NrdI from Corynebacterium glutamicum is a flavodoxin-like protein associated with ribonucleotide reductase. The site considered here consisted of a strand, the loop leading into it and the helices on either side.

Target sequence: MLIVYFSSATDNTHRFVQKLDLPNVRIPLTRVEEPLKINEPYVLITPTYGGGVSMTGENSRPVPPQVIRFLNDEHNRSFIRAVVAGGNSNFGSDFGLAGEIISKKCKVPYVYRFELMGNEEDVSILRGGLTQNAQALGLEPQEPVTSR

Starting minibinder, 74 residues: MSRRERKRAQIRAVAERILRSGKYSVWSEARRELARRLKALGFDSEEDIKPFPPEMMGLFIERDEERLKREAEQ

A model of the two together, with the target as the first chain:
């Protein structure tokens, strides 16, 4: 099972992903020579940007540009199996809006949203849910079979 | 059917009702609503509740896939 994630310089999403303790790859914060290519099914974890409905209510860009560029690659997009989003609950209905947008565009379930860097309950629930439902999501099983 | 089996069937029925409502576009919020309803119904035994968040995610995935397929066909 693979987590592909983006995290801004604040590292909120990075800290959450590290707590999950699952195989993971970070989408680069800045442009790199070789674009990231993913060749296996994955869960995308992303923060939500600029989605304060109470502030403007319009033209917010909740999906980070780095995530947009990553998913604009049809090869990478073909392997997404679920989306998880971070956010700020003070943004009301825009809390985790990036997850909703990606779920609709990529036709994958939006399974979890967490505030800021999440807490231990978020980590436990998400890890358990993904592990138990890996087959239904089209992911490789996380837990090793002891019969090897 | 045993008392434990009846409790589990009741919990599953609540989870299915939440998902059928269509109110929750993200599973984690549907799961929070399940927890709130179970507490209100007096389900507080961790042994009886613990299996259902992962099971409910499976139900959510199935329902979400059917919805997304229908939207793509339109």

All structures and binding effects described here were inferred by computation, not measured.

In the starting model, binder residues 25 to 29 lay along target Tyr110 to Arg113, while the binder's third helix stretched from target Gln132 across to Lys107. Throughout, residues numbered 100 or higher belong to the target, and lower numbers to the binder. Each variant was made from the running best and compared with it.

## Variant 1: V26W+E29S

Once V26W+E29S was introduced, the predicted interaction weakened sharply. In the binder's loop, Val26 had nestled against target Tyr110, Tyr112 and Arg113, and Glu29 in the second helix had formed a salt bridge with Arg113. The variant could not be placed reliably on the target. Crowding by tryptophan, loss of the charge pair or both may have been responsible.

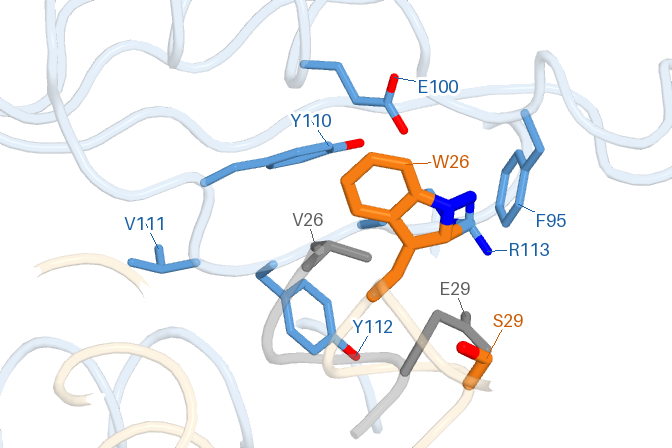
V26W+E29S near target Tyr110, Tyr112 and Arg113, with old side chains gray, new ones orange and target residues blue. Dashes in these pictures mark polar contacts in a single prediction; the text follows the consensus of the predictions, so the two can differ.

## Variant 2: Y24P+V26T

The predicted binding call for Y24P+V26T was a large loss, and no dependable bound arrangement emerged. Tyr24 had made no lasting target contact, but proline could have distorted its loop. Threonine kept the shape of Val26 while bringing a hydroxyl to a position that had lain against aromatic rings. The starting design remained the running best.

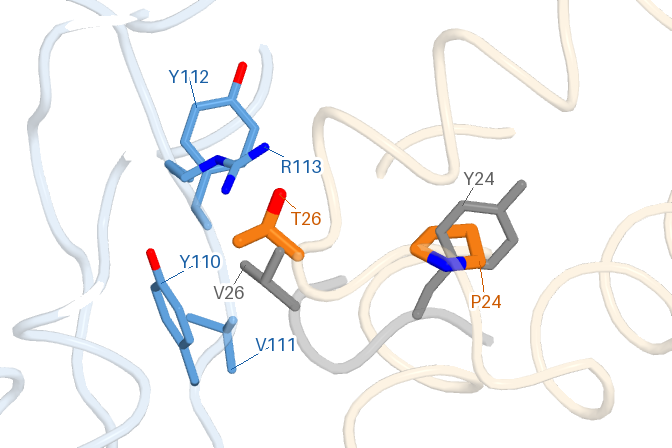
Y24P+V26T beside target Tyr110, Val111, Tyr112 and Arg113.

## Variant 3: D64T+L68F

Against the target, D64T+L68F made for a better predicted binder and became the running best. Both third-helix positions kept their partners: Thr64 rested on target Pro109, and Phe68 on Lys107 and Val108. Removing a charge beside proline and offering a broader hydrophobic face may each have improved the existing fit, though their effects were not separated.

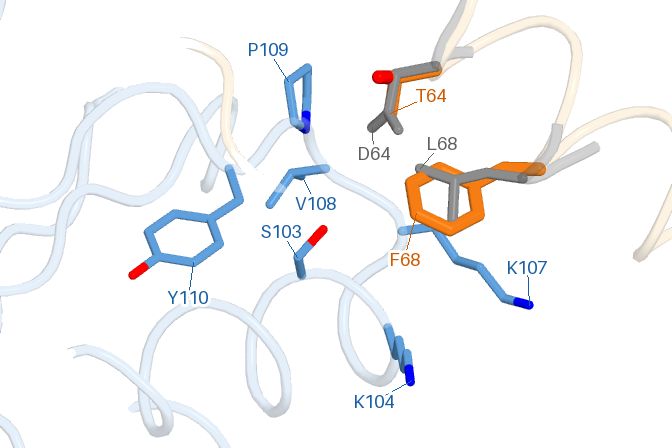
D64T+L68F with target Lys107, Val108 and Pro109.

## Variant 4: R31W+F60Y

When R31W+F60Y was made, predicted binding stayed about level. In the second helix, Trp31 kept the contact with target Ile125 but gave up arginine's salt bridge to Glu121. Tyr60 leaned on target Tyr110 as phenylalanine had and added a hydrogen bond to its backbone, while binder Arg32 gained one to Tyr112. Gains and losses may have cancelled, and neither replacement was kept.

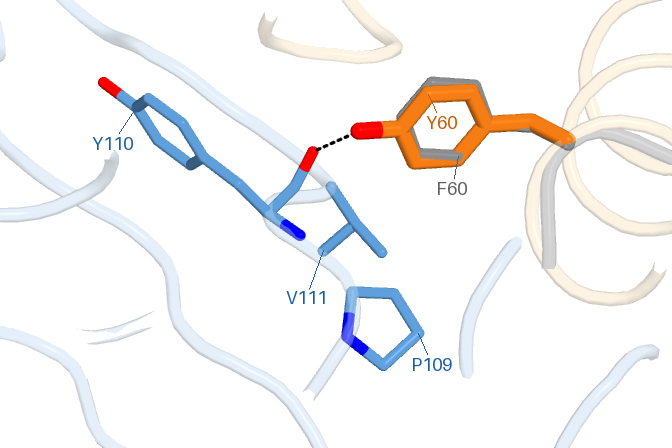
F60Y next to target Pro109, Tyr110 and Val111.

## Variant 5: S28I+M57N

With S28I+M57N in place, the modelled interaction became far weaker, leaving no trustworthy pose. Ser28 had sat against target Tyr112 and hydrogen-bonded to the backbones of Val111 and Arg113, a close approach that probably left little room for branched isoleucine. In the third helix, short, polar asparagine replaced a methionine that had covered target Gly129 and Asn133.

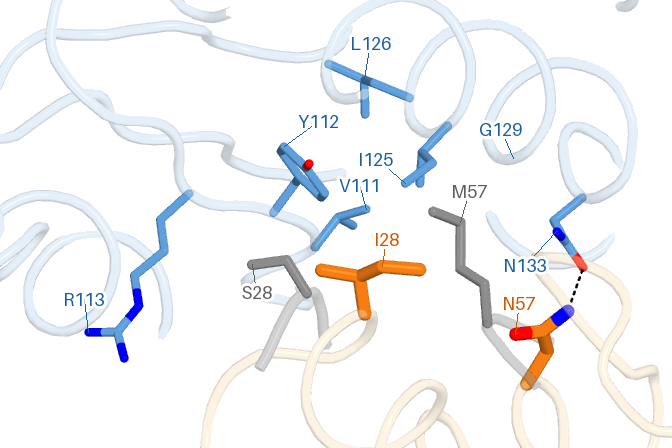
S28I+M57N among target Val111, Tyr112, Arg113, Gly129 and Asn133.

## Variant 6: V26Q+R31W

For V26Q+R31W, the computed verdict was a loss. Gln26 still touched target Tyr110 and Arg113 but missed Tyr112, and Trp31 again lacked the Glu121 salt bridge. Hydrogen bonds from binder Ser25 to Glu100 and from Gly58 to Asn133 also disappeared. Since R31W had been tolerated alongside F60Y, glutamine was the likelier cause, unless Tyr60 had masked a cost.

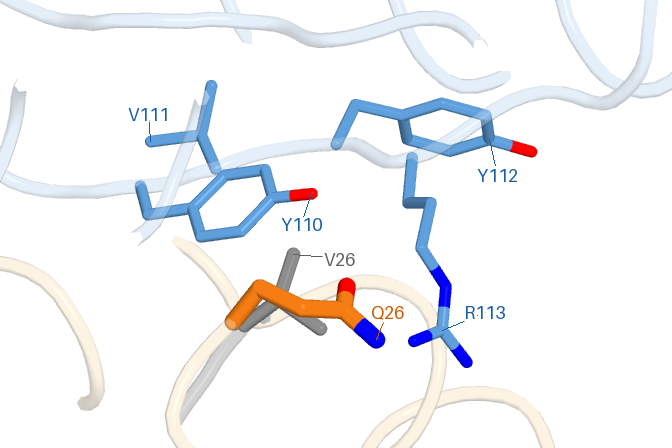
V26Q facing target Tyr110, Tyr112 and Arg113.

## Variant 7: P54S+F60R

P54S+F60R made for a far worse binder in the prediction, with no reliable placement. Pro54 had rested on target Gln132 and made a backbone hydrogen bond to Asn133, while Phe60 had lain against Tyr110. Serine may have loosened the start of the third helix, and arginine put a charge where a nonpolar ring had been.

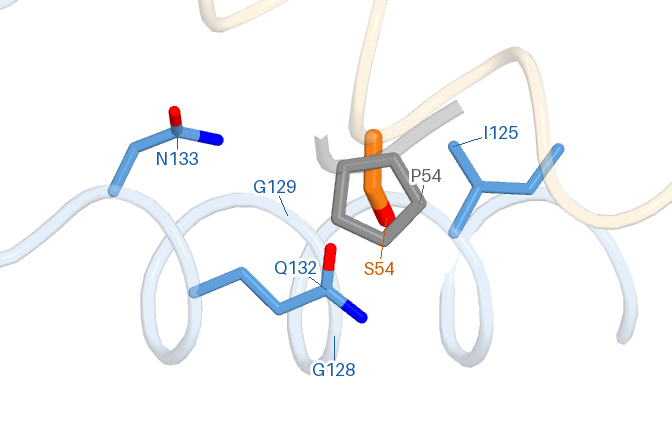
P54S near target Gly129, Gln132 and Asn133.

## Variant 8: W27F+F68Y

When W27F+F68Y was made, predicted binding went up slightly, and the pair was carried forward. Phe27 preserved the backbone hydrogen bond with target Tyr110 and the contact with Val111, but the smaller ring no longer reached Tyr112 or Ile125. Tyr68 stayed against Lys107 and Val108 and added hydrogen bonds to the side chain and backbone of target Ser103. Its hydroxyl plausibly outweighed the lost packing.

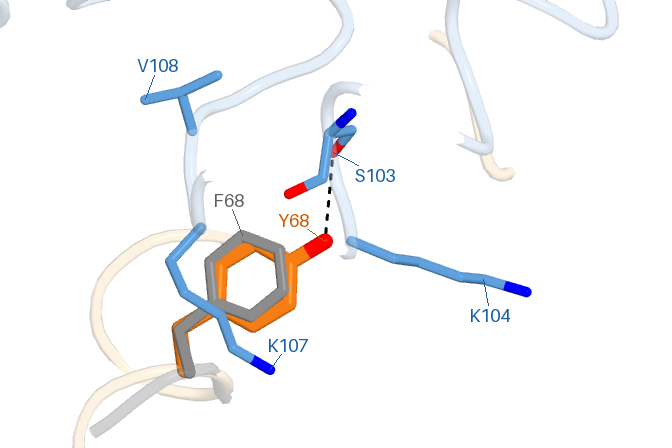
F68Y with target Ser103, Lys104, Lys107 and Val108.

## Variant 9: S28W+E29Q

Once S28W+E29Q was introduced, the computed interaction weakened greatly. Trp28 kept the backbone pairing with target Val111 and reached Ile125, but lost serine's hydrogen bond to Arg113. Neutral Gln29 only grazed that arginine, its salt bridge gone. The binder shifted, perhaps to accommodate the large ring, and its Arg31 left Glu121 and Ile125. New contacts from binder Phe52 evidently did not compensate.

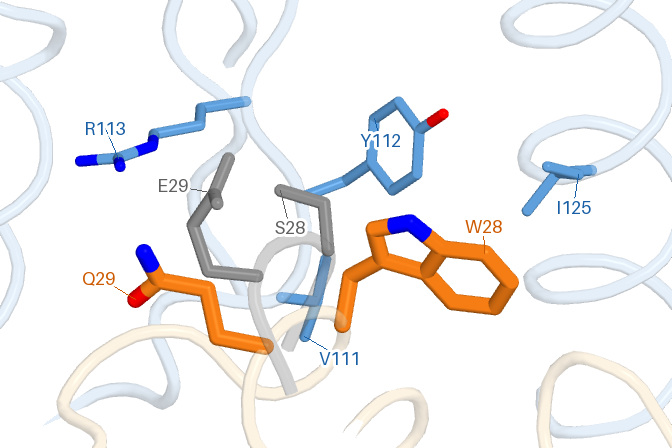
S28W+E29Q beside target Val111, Tyr112, Arg113 and Ile125.

## Variant 10: S28L+M57S

The binding call for S28L+M57S was a large predicted loss, and the bound arrangement was uncertain. Leucine added bulk and removed the hydroxyl at position 28, while serine was probably too short to span target Val111 and Gly129 as Met57 had. As in variant 5, either position could have been responsible.

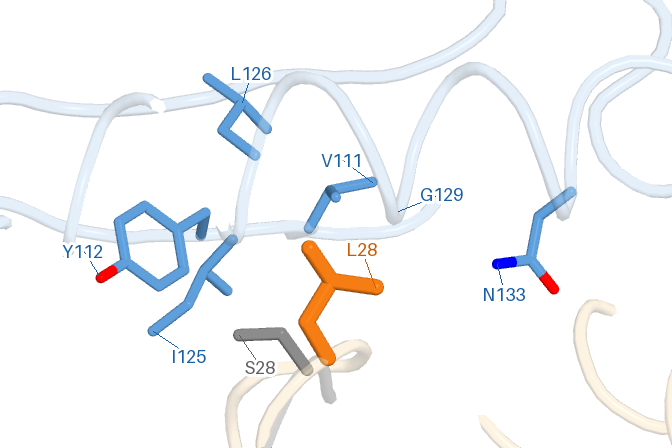
S28L near target Val111, Tyr112 and Ile125, with the old binder laid onto the new pose.

## Variant 11: G58S+Y68L

Against the target, G58S+Y68L gave a worse predicted binder. Ser58 lost glycine's backbone hydrogen bond to target Asn133, possibly because even a small side chain hindered close approach. Leu68 touched Lys104 and Lys107 but had no hydroxyl to offer Ser103. The binder also moved, separating its Pro54 from Gln132 and its Arg31 from Glu121.

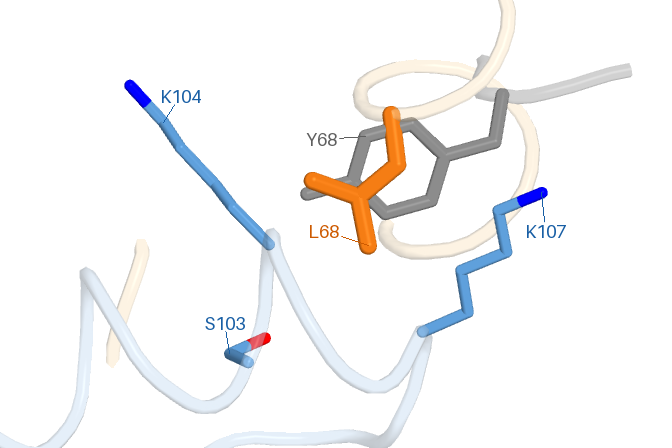
Y68L by target Ser103, Lys104 and Lys107, with the old binder superimposed on the new pose.

## Variant 12: V26S+F60I

With V26S+F60I, expected binding went down steeply. Ser26 traded valine's packing for a hydrogen bond to target Glu100, and Ile60 scarcely reached Tyr110. The binder slid into another position and lost the backbone pairing of Phe27 and Ser28 with Tyr110 and Val111. This suggested that nonpolar packing around Tyr110 helped hold the two backbones in register.

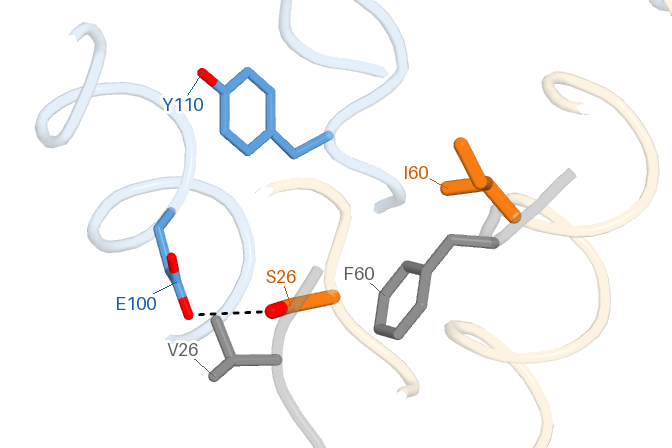
V26S+F60I with target Glu100 and Tyr110, the old binder overlaid on the new pose.

## Variant 13: R31Y+T64I

After R31Y+T64I was introduced, the predicted interaction was far weaker. Tyr31 retained target Ile125 but could not form the salt bridge to Glu121. Ile64 left Pro109 and merely brushed Ser103 and Val108. In the altered pose, binder Ser28 and Glu29 lost contacts with Arg113. The missing salt bridge alone seemed an insufficient explanation, since variant 4 had tolerated its absence.

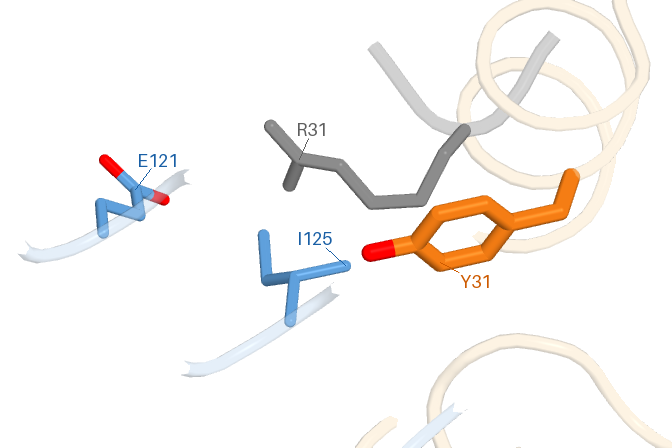
R31Y opposite target Glu121 and Ile125.

## Variant 14: V26S+I61T

The computed call for V26S+I61T was a heavy loss. Of valine's partners, Ser26 kept only target Tyr110. In the third helix, Thr61 held on to Pro109 and Leu137 but not Asn133. Binder Ser28 lost its backbone bond with Val111, and like charges drew close, Glu29 to target Glu100 and Arg32 to target Arg113. Smaller, more polar side chains probably seated the binder less well.

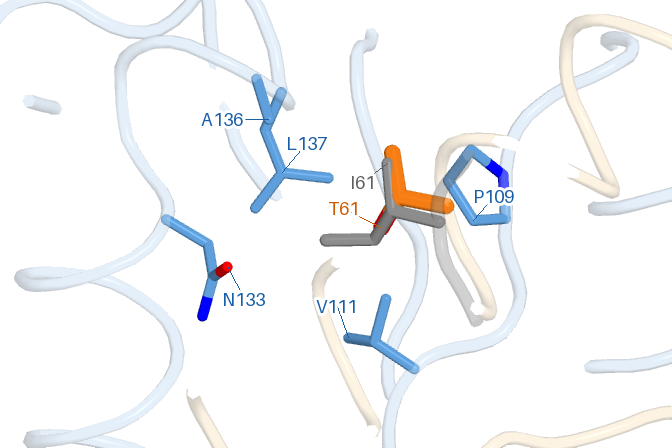
I61T amid target Pro109, Asn133 and Leu137.

## Variant 15: F27W+P53L

F27W+P53L made for a better binder in the model and became the running best. Restoring tryptophan recovered the contacts with target Tyr112 and Ile125. Early in the third helix, Leu53 settled against Ile125, which proline had hardly reached. Fuller burial of that hydrophobic residue may explain the gain, which came even though binder Arg31 lost its Glu121 salt bridge and Met57 its contact with Val111.

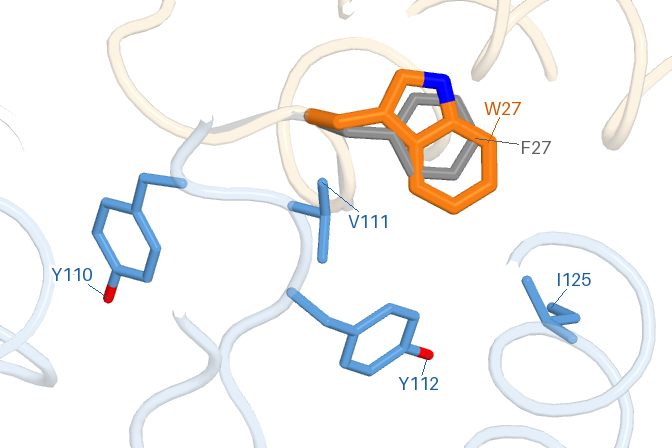
F27W with target Tyr110, Val111, Tyr112 and Ile125.

## Variant 16: S25V+E65V

When S25V+E65V was made, predicted binding went down. Val25 still touched target Glu100 from the binder's loop but could not supply serine's hydrogen bond. Position 65 made only glancing contact before and after. Binder Gly58 also lost its bond to Asn133. These missing hydrogen bonds may have mattered more than the salt bridges gained by binder Arg31 and Glu71.

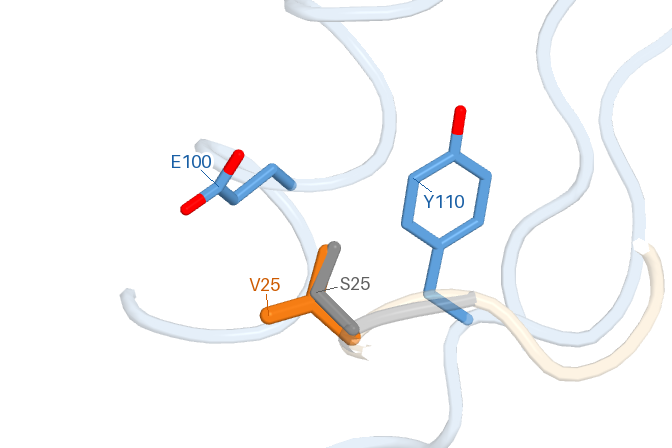
S25V next to target Glu100 and Tyr110.

## Variant 17: V26S+R31V

Once V26S+R31V was introduced, the modelled interaction weakened severely. Ser26 touched target Tyr110 but no longer Tyr112 or Arg113. Arg31 had hydrogen-bonded to Tyr112 and lain along Ile125, whereas short Val31 found no consistent partner. Both replacements thus withdrew contacts from Tyr112, a plausible reason for the size of the drop.

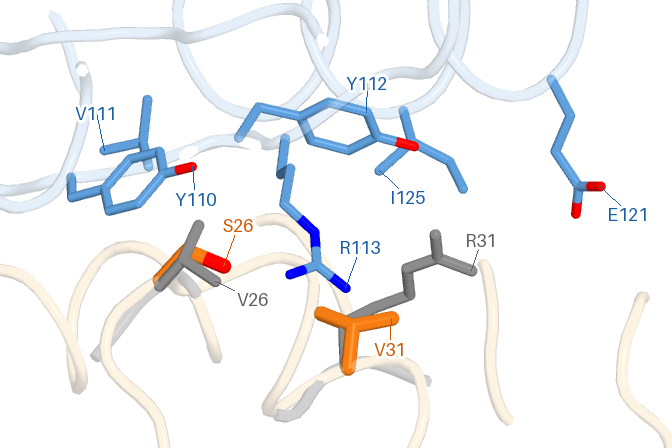
V26S+R31V around target Tyr110, Tyr112, Arg113 and Ile125.

## Variant 18: W27F+I61D

For W27F+I61D, the predicted verdict was a large loss. Phe27 again fell short of target Tyr112 and Ile125, Asp61 kept Pro109 but lost Asn133 and Leu137, and the binder changed position. Because Phe27 had been tolerated in variant 8, the likelier problem was a carboxylate on the largely nonpolar patch that Ile61 had covered.

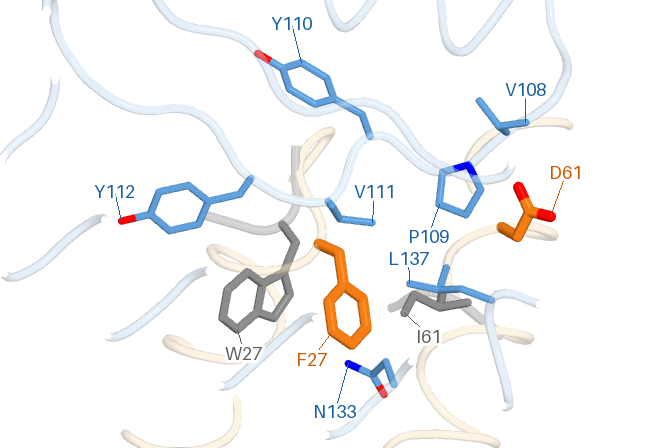
W27F+I61D with target Pro109, Tyr110, Val111, Tyr112, Asn133 and Leu137.

## The overall best

Variant 15 was the overall best and was predicted to bind far better than the start. It carried P53L+D64T+L68Y, with position 27 back at its original tryptophan.

Final sequence: MSRRERKRAQIRAVAERILRSGKYSVWSEARRELARRLKALGFDSEEDIKPFLPEMMGLFIERTEERYKREAEQ

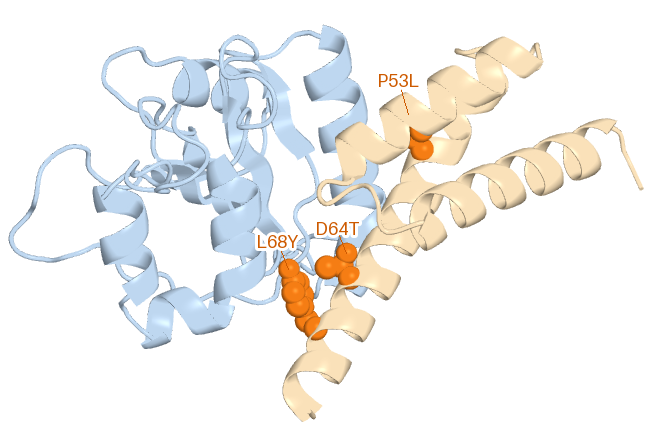
The whole final complex, with the target pale blue, the binder pale orange and side chains that differ from the start as orange spheres.

## What this target wants from a binder

The predictions favored a binder whose residues 27 and 28 paired backbone to backbone with target Tyr110 and Val111. Around that pairing, they favored a hydroxyl at 25 for Glu100, compact nonpolar valine at 26, an aromatic ring at 27, small serine at 28 and an acid at 29 for Arg113. A long side chain at 31 reached Ile125, and its salt bridge to Glu121 appeared dispensable.

Along the third helix, the preferred face was mostly hydrophobic: Leu53 on target Ile125, Pro54 on Gln132, Met57 on Gly129, an aromatic ring at 60 on Tyr110, and Ile61 on Pro109 and Leu137. Gly58 sat close to Asn133, uncharged Thr64 met Pro109, and Tyr68 combined packing on Lys107 and Val108 with hydrogen bonds to Ser103.

Because replacements came in pairs, these individual preferences remained inferences. Taken together, the predictions argued against bulk at 28, polar or oversized residues at 26, short polar ones at 57 and 61, and loss of the ring at 60.